Target, a nucleotidyltransferase domain-containing protein from Synechococcales: MTPVTTPNAASDPAAIGEAELRAMAAAIRAEIPDAEVRLFGSRARGEARPDSDVDLLITAPDAWLAQQDRFALLGRLWRRLAHHLVPVDLLLYSRSQVEERSGWRDHVITRACREGQLLDGQP

Starting binder, a nanobody (VHH) numbered sequentially along its chain: EVQLVESGGGLVQPGGSLRLSCAASGFTVSRYAMSWVRQAPGKGLEWIGTILRRGFLDYNPSLKSLVTISRDNSKNTLYLQMNSLRAEDTATYYCAAARSAYVIGDYGLFQYWGQGTTVTVSS

Modelled complex:
Amino acid sequence: MTPVTTPNAASDPAAIGEAELRAMAAAIRAEIPDAEVRLFGSRARGEARPDSDVDLLITAPDAWLAQQDRFALLGRLWRRLAHHLVPVDLLLYSRSQVEERSGWRDHVITRACREGQLLDGQP
Amino acid sequence: EVQLVESGGGLVQPGGSLRLSCAASGFTVSRYAMSWVRQAPGKGLEWIGTILRRGFLDYNPSLKSLVTISRDNSKNTLYLQMNSLRAEDTATYYCAAARSAYVIGDYGLFQYWGQGTTVTVSS
Repeated sequence: MTPVTTPNAASDPAAIGEAELRAMAAAIRAEIPDAEVRLFGSRARGEARPDSDVDLLITAPDAWLAQQDRFALLGRLWRRLAHHLVPVDLLLYSRSQVEERSGWRDHVITRACREGQLLDGQP
Repeated sequence: EVQLVESGGGLVQPGGSLRLSCAASGFTVSRYAMSWVRQAPGKGLEWIGTILRRGFLDYNPSLKSLVTISRDNSKNTLYLQMNSLRAEDTATYYCAAARSAYVIGDYGLFQYWGQGTTVTVSS
């Protein structure tokens, strides 16, 4: 048997690249006008395993979100993203909810803002 | 067969503390978003908080100072620690699970619910 390099993260079926993350953000923005989409968690820290979730913080305008059936909205978002090979965690907040929770020690929003990567406008 | 079984409810005096447990079977709690929700007599459901698959926490802001959610993955069990209890904390307490994290009072997206455990805060 010839020595062969083991598959690396780039060739792993569970691996998610920058282009796919941007596509997820675009799909979210298609459902939510003016949404801010931020990647956080192990993938944003560069610590992801092949089976790591994609953790997304979605911040929507208050007035728009107040008019939505959030249950139906989250269902539509999940269906748009379901074709990916890894689980996608969606945390959906209004801008006011993000502001209220900002500065809470050890809150997920605080960690997402500190460690996260905006997917808006990225090439 | 998925089950969530709450326990630890009962009668407690004002100012007291109580820890509720939610034993899960049929799935691994660390792979789900796990939440506590309560319903006071004659009232609607009130979201208490959620622990995400990665251990991140979010709480209802009005209850944050009173409660702590934790998870013991080795026992497949979710906990709710409640302190400085008041008569208004009298309620049935439910645990709930969802495969994908959906937060902010959006308990309608939870796939599994326990039967509830009743806490009565009374002199």

The target site centered on a strand running from Val88 to Tyr93. Around it lay an acidic cluster (Asp53, Asp55, Asp89), a hydrophobic helical face (Phe71, Leu74, Trp78) and a loop spanning Trp104 to His107. All structures and binding outcomes here were computed, and experiments might show something different.

The first candidate changed binder Phe56 to Tyr in CDR2 and Ile104 to Pro in CDR3. Under these replacements, predicted affinity went up. Tyr56 stayed against target Val108 and Arg111 but left Phe40, while position 104 moved from target Arg70 and Leu92 to Tyr93. Proline may have stiffened CDR3, though neither replacement was tested alone. This became the current lead.

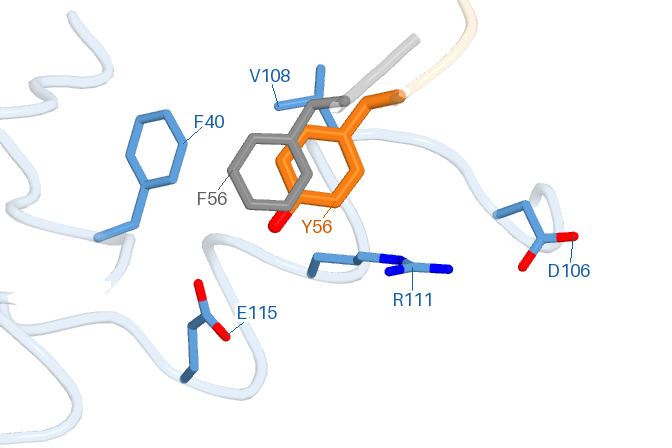
Phe56 to Tyr, with the old side chain gray, the new one orange, and target residues including Phe40, Val108 and Arg111 blue. Throughout, dashed lines are the polar contacts of just the one model drawn; the description keeps to bonds found in a majority of the models.

With binder Pro104 to Trp and Leu109 to Phe in CDR3, modelled binding underperformed the current lead. The tryptophan reached a patch including target Leu65, Leu73 and Leu92, and Phe109 added target Gly75 and Trp78. The pose shifted, however, and binder Ser100 and Ala101 lost their respective contacts with target Trp78 and Leu74, suggesting that the bulk displaced the loop.

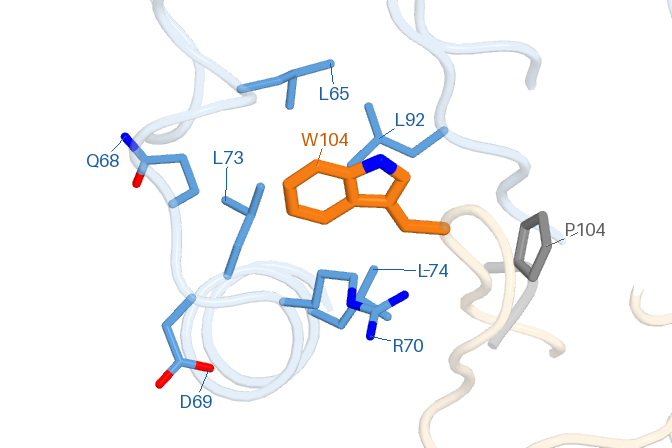
Pro104 to Trp near target Leu65, Arg70, Leu73 and Leu92, with the old binder laid onto the new pose.

Next came Arg53 to Asn and Arg54 to Tyr in CDR2. In silico, affinity declined relative to the current lead. The arginines had formed salt bridges with target Asp53, Asp55 and Asp89, which neutral side chains cannot do. The candidate could not be placed reliably, so its own contacts were unknown.

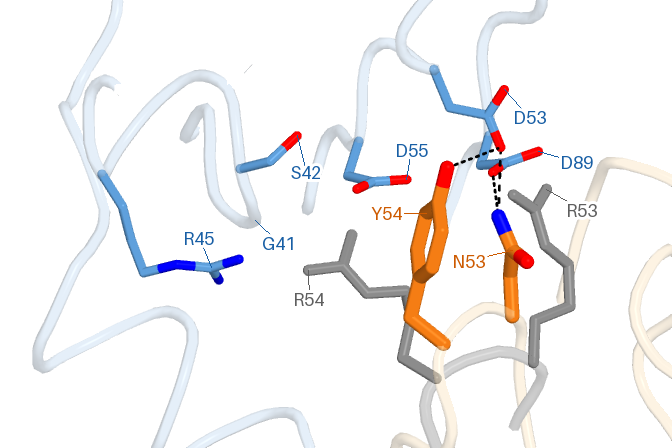
Arg53 to Asn and Arg54 to Tyr beside target Arg45, Asp53, Asp55 and Asp89.

Under the binder replacements Arg54 to Gly, Leu57 to Thr and Asp106 to Tyr, predicted affinity rose. Gly54 gave up a salt bridge to target Asp55 but also removed a positive charge from beside target Arg45. Thr57, like the leucine, only grazed the target, while Tyr106 in CDR3 kept target Arg70 and added Phe71. Reduced repulsion or aromatic packing could have contributed, and all three replacements were carried forward.

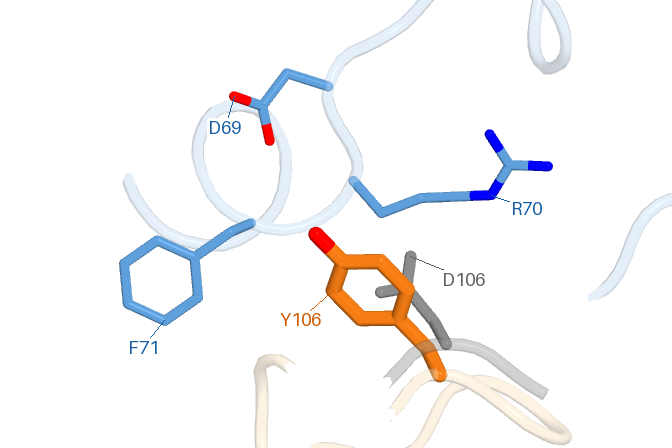
Binder Asp106 to Tyr beside target Asp69, Arg70 and Phe71.

A candidate with Tyr56 to Leu and Gly108 to Ser fell short of the current lead in predicted binding. In that lead, Tyr56 lay against target Phe40 and hydrogen-bonded to Arg45 and Glu115. Leucine, lacking both ring and hydroxyl, lost these contacts, a plausible cause of the decline. Binder position 108 remained at the fringe of target Phe71.

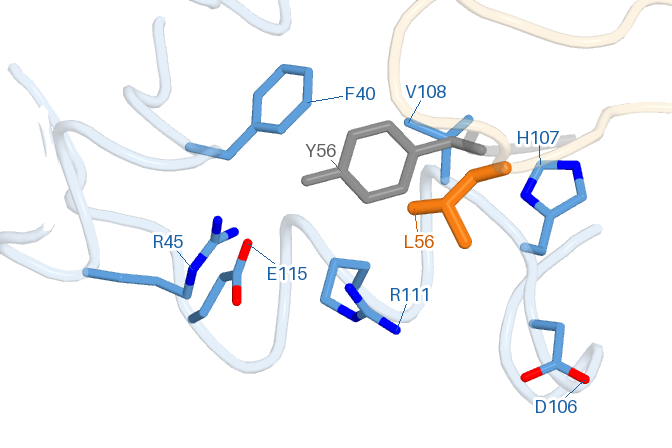
Tyr56 to Leu among target Phe40, Arg45, Val108, Arg111 and Glu115.

With Tyr102 to Phe, Pro104 to Ile and Tyr106 to Asp in CDR3, computed affinity dropped far below the current lead's. Tyr102 had paired its backbone with target Leu90 and Leu92, Pro104 had met target Tyr93 and Gln97, and Tyr106 had covered target Arg70 and Phe71. Phenylalanine can make the same backbone bonds, and without a dependable pose the cause stayed unresolved.

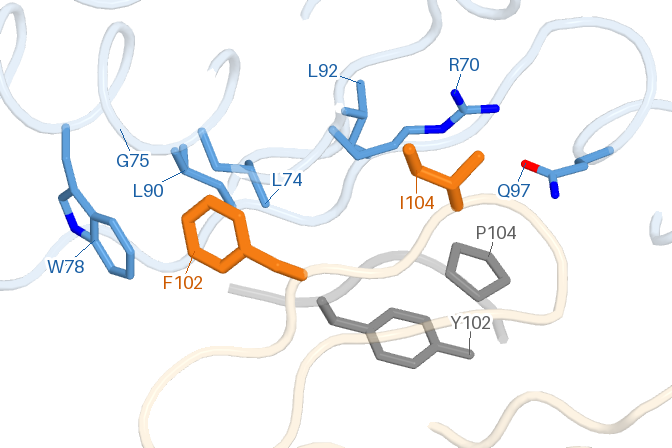
Tyr102 to Phe and Pro104 to Ile, laid onto the earlier pose, near target Leu74, Trp78, Leu90 and Leu92.

Under binder Tyr56 to Phe, Thr57 to Gln and Arg99 to Lys, expected affinity went down. Phe56 retained target Val108 and Arg111 but lost Phe40 and the hydrogen bonds to Arg45 and Glu115. Binder position 57 stayed marginal and position 99 made no lasting contact, so the missing hydroxyl was a likely but unproven explanation.

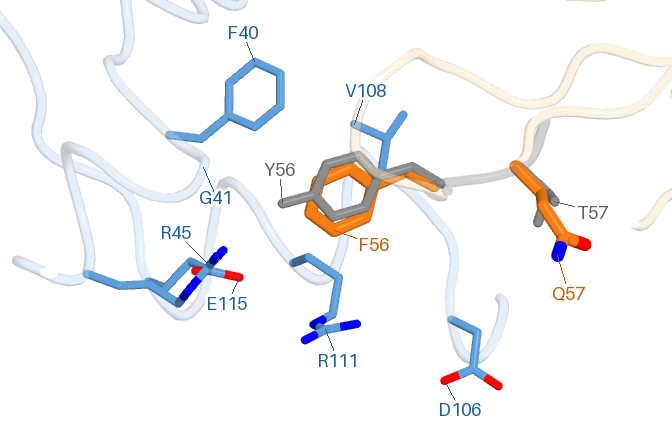
Tyr56 to Phe and Thr57 to Gln near target Phe40, Arg45, Asp106 and Glu115.

The candidate combining Tyr59 to Arg in CDR2 with Ser100 to Arg and Ala101 to Leu in CDR3 greatly underperformed the current lead in modelled binding. Position 100 traded target Trp78 for Pro87 and a backbone bond to Leu90, and binder Leu101 also reached Leu90. Binder Tyr56 lost target Phe40, and Arg59 sat near target Arg101, possibly an unfavorable pairing of charges. These contacts did not clearly explain so large a loss.

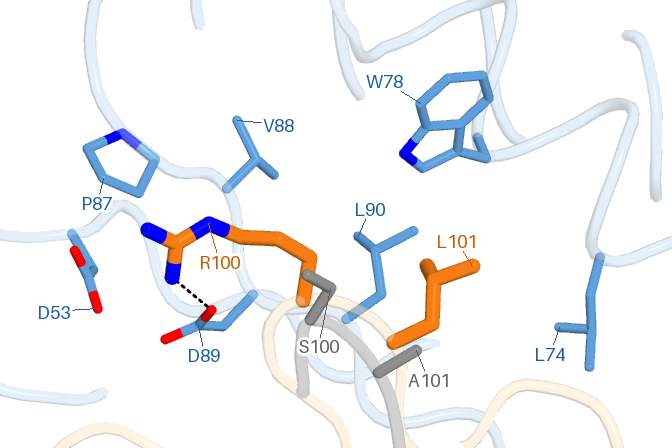
Ser100 to Arg and Ala101 to Leu near target Leu74, Trp78, Pro87 and Leu90.

Another candidate paired binder Tyr56 to Phe with Tyr106 to Asp. In silico, its affinity declined steeply relative to the current lead. Phenylalanine has no hydroxyl to offer target Arg45 and Glu115, and aspartate has no ring to lay against target Phe71. Losing both may have loosened CDR2 and CDR3 at once, but the modelled complex was too uncertain to confirm it.

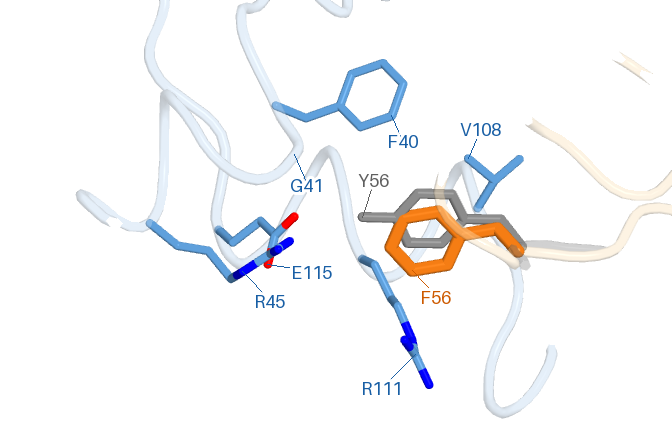
Tyr56 to Phe beside target Phe40, Arg45, Val108, Arg111 and Glu115.

Under binder Leu52 to Thr, Tyr106 to Ile and Leu109 to Trp, predicted affinity went down sharply. The shorter Thr52 largely withdrew from target Leu91, and neighboring binder Arg53 lost its salt bridge to target Asp89. Ile106 kept the tyrosine's partners and Trp109 added target Gly75 and Trp78, so loosening of CDR2 or crowding at the helix may have been responsible.

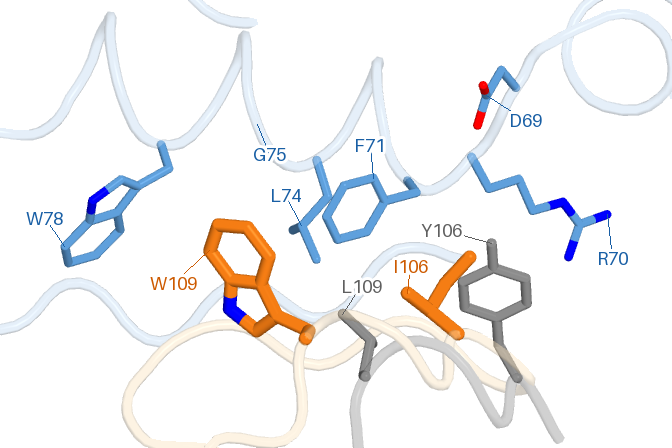
Leu109 to Trp and Tyr106 to Ile near target Arg70, Phe71, Leu74 and Trp78.

The candidate carrying Pro104 to Trp and Gly108 to Trp in CDR3 trailed the current lead by a wide margin in computed binding. Binder position 104 left target Tyr93 and Gln97 for the patch around Leu65, Leu73 and Leu92, while binder Trp108 only brushed the helix. The pose moved, and binder Leu52 and Asp58 no longer rested against target Val108 and Tyr93, respectively. Both candidates with tryptophan at binder position 104 shifted, suggesting that the large ring fitted only at a cost elsewhere.

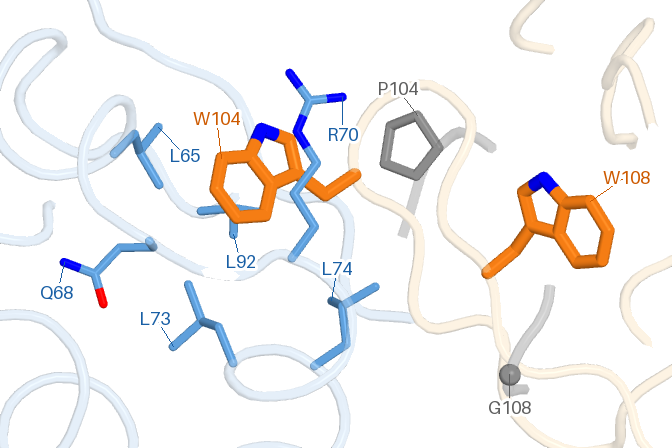
Pro104 to Trp and Gly108 to Trp near target Leu65, Arg70, Leu74 and Leu92, with the old binder laid onto the new pose.

With binder Thr57 to Trp and Tyr106 to Asp, affinity improved over the current lead in silico. Threonine had scarcely reached the target loop, whereas Trp57 lay across its Trp104, Asp106 and His107 and hydrogen-bonded to the backbone of target Asp106. The binder's own Asp106 lost target Phe71 and kept only a light touch on Arg70. The broad indole ring probably more than made up for that loss, and both replacements were kept.

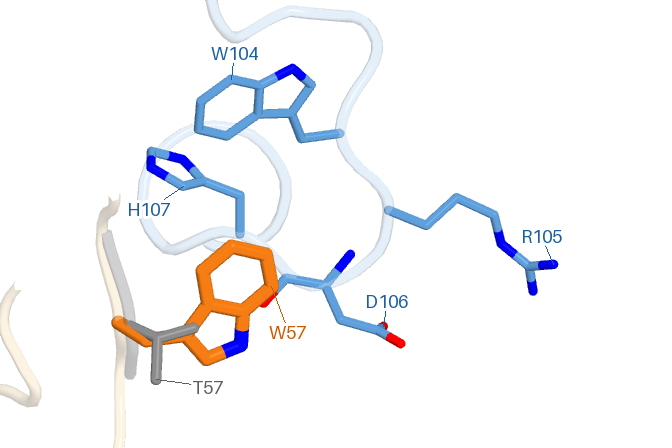
Thr57 to Trp beside target Trp104, Arg105, Asp106 and His107.

Under Arg53 to Lys and Gly54 to Arg in CDR2, expected affinity went up. Lys53 preserved the salt bridges to target Asp53 and Asp89, and Arg54 bridged to target Asp53, Asp55 and Asp89, where glycine had made no lasting contact. Binder Leu52 eased away from target Leu91. A second positive charge in the acidic cluster was the likeliest source of the gain, though the two replacements were not separated. This became the current lead.

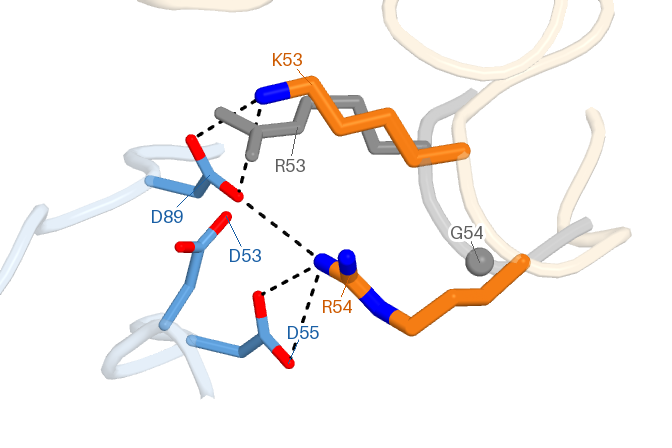
Arg53 to Lys and Gly54 to Arg beside target Asp53, Asp55 and Asp89.

A candidate with Leu52 to Tyr, Trp57 to Ala and Tyr59 to Met, all in CDR2, underperformed the current lead heavily in predicted binding. Leu52 had sat at the edge of target Leu91 and Val108, Trp57 had covered the target loop, and the Tyr59 backbone had bonded to target Arg101. Alanine is too small to replace the tryptophan's surface, a plausible cause, but no trustworthy pose emerged.

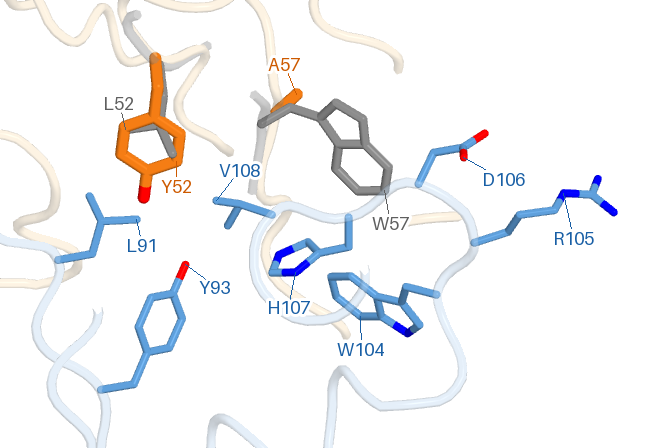
Trp57 to Ala and Leu52 to Tyr, laid onto the earlier pose, near target Leu91, Trp104, His107 and Val108.

With Asp58 to Glu and Tyr59 to Val in CDR2, computed affinity fell far below the current lead's. Asp58 had hydrogen-bonded to target Tyr93 and His107 and formed a salt bridge with target Arg101. Glutamate keeps the charge but may have been too long for this network, and branched valine may have disturbed the adjacent backbone bond to Arg101. The candidate's placement was too doubtful to tell.

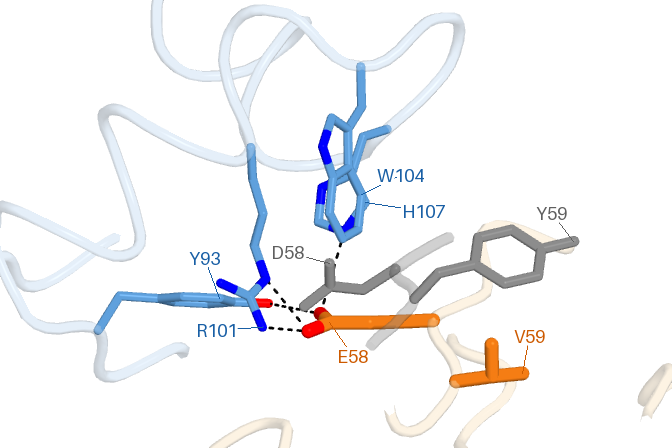
Asp58 to Glu and Tyr59 to Val near target Tyr93, Arg101, Trp104 and His107.

Under binder Arg54 to Gly and Pro104 to Ile, modelled affinity went down. Gly54 lost the salt bridges to the acidic cluster, and Ile104 exchanged target Tyr93 and Gln97 for the leucine-rich patch. Binder Trp57 also lost its backbone bond to target His107, and Ser100 left target Trp78. New hydrogen bonds from CDR2 to target Gly41 and Arg111 apparently did not compensate.

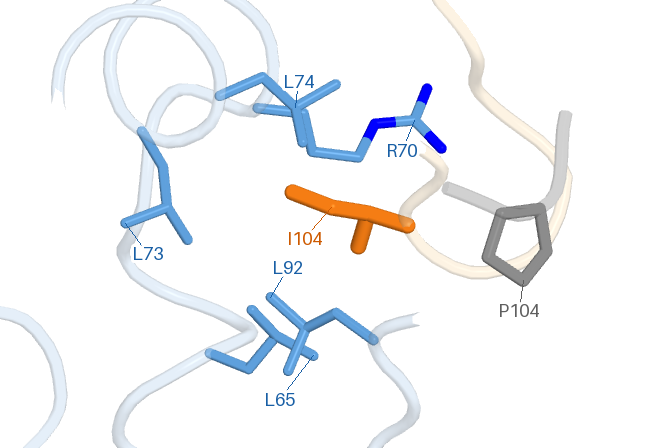
Pro104 to Ile near target Leu65, Arg70, Leu73, Leu74 and Leu92, with the old binder laid onto the new pose.

The best design overall was the lead that introduced Lys53, predicted to bind far better than the starting binder. It differed from the start by Arg53 to Lys, Phe56 to Tyr, Leu57 to Trp and Ile104 to Pro, and its interface was modelled with confidence.

Final binder: EVQLVESGGGLVQPGGSLRLSCAASGFTVSRYAMSWVRQAPGKGLEWIGTILKRGYWDYNPSLKSLVTISRDNSKNTLYLQMNSLRAEDTATYYCAAARSAYVPGDYGLFQYWGQGTTVTVSS

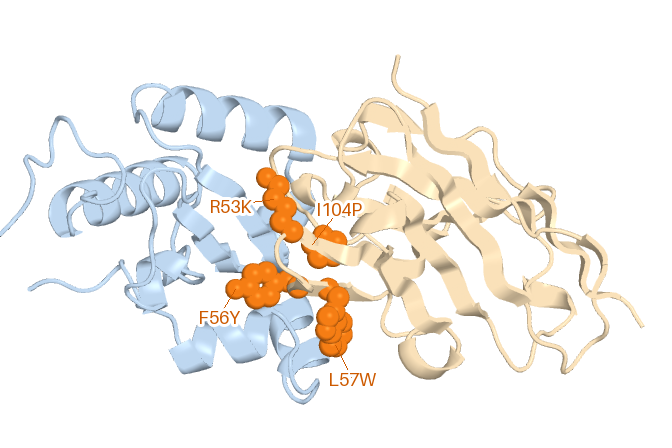
The whole final complex, with the target pale blue, the binder pale orange and side chains that differ from the start as orange spheres.

In the binder's CDR2, the predictions favored positive side chains at positions 53 and 54 facing the acidic cluster, tyrosine at 56 against target Phe40, Val108 and Arg111, tryptophan at 57 on the target loop, and a short acid at 58 among target Tyr93, Arg101 and His107. In CDR3, they favored small residues at 100 and 101 beside target Trp78, Tyr102 paired with the target strand, proline at 104 and leucine at 109. Binder position 106 carried either aspartate or tyrosine in leading designs. The changes to avoid, each seen only in combination, were neutralizing both 53 and 54, removing the hydroxyl at 56, shrinking the tryptophan at 57, lengthening 58, and adding bulk at 100, 101, 104, 108 or 109, even where that bulk reached more of the target.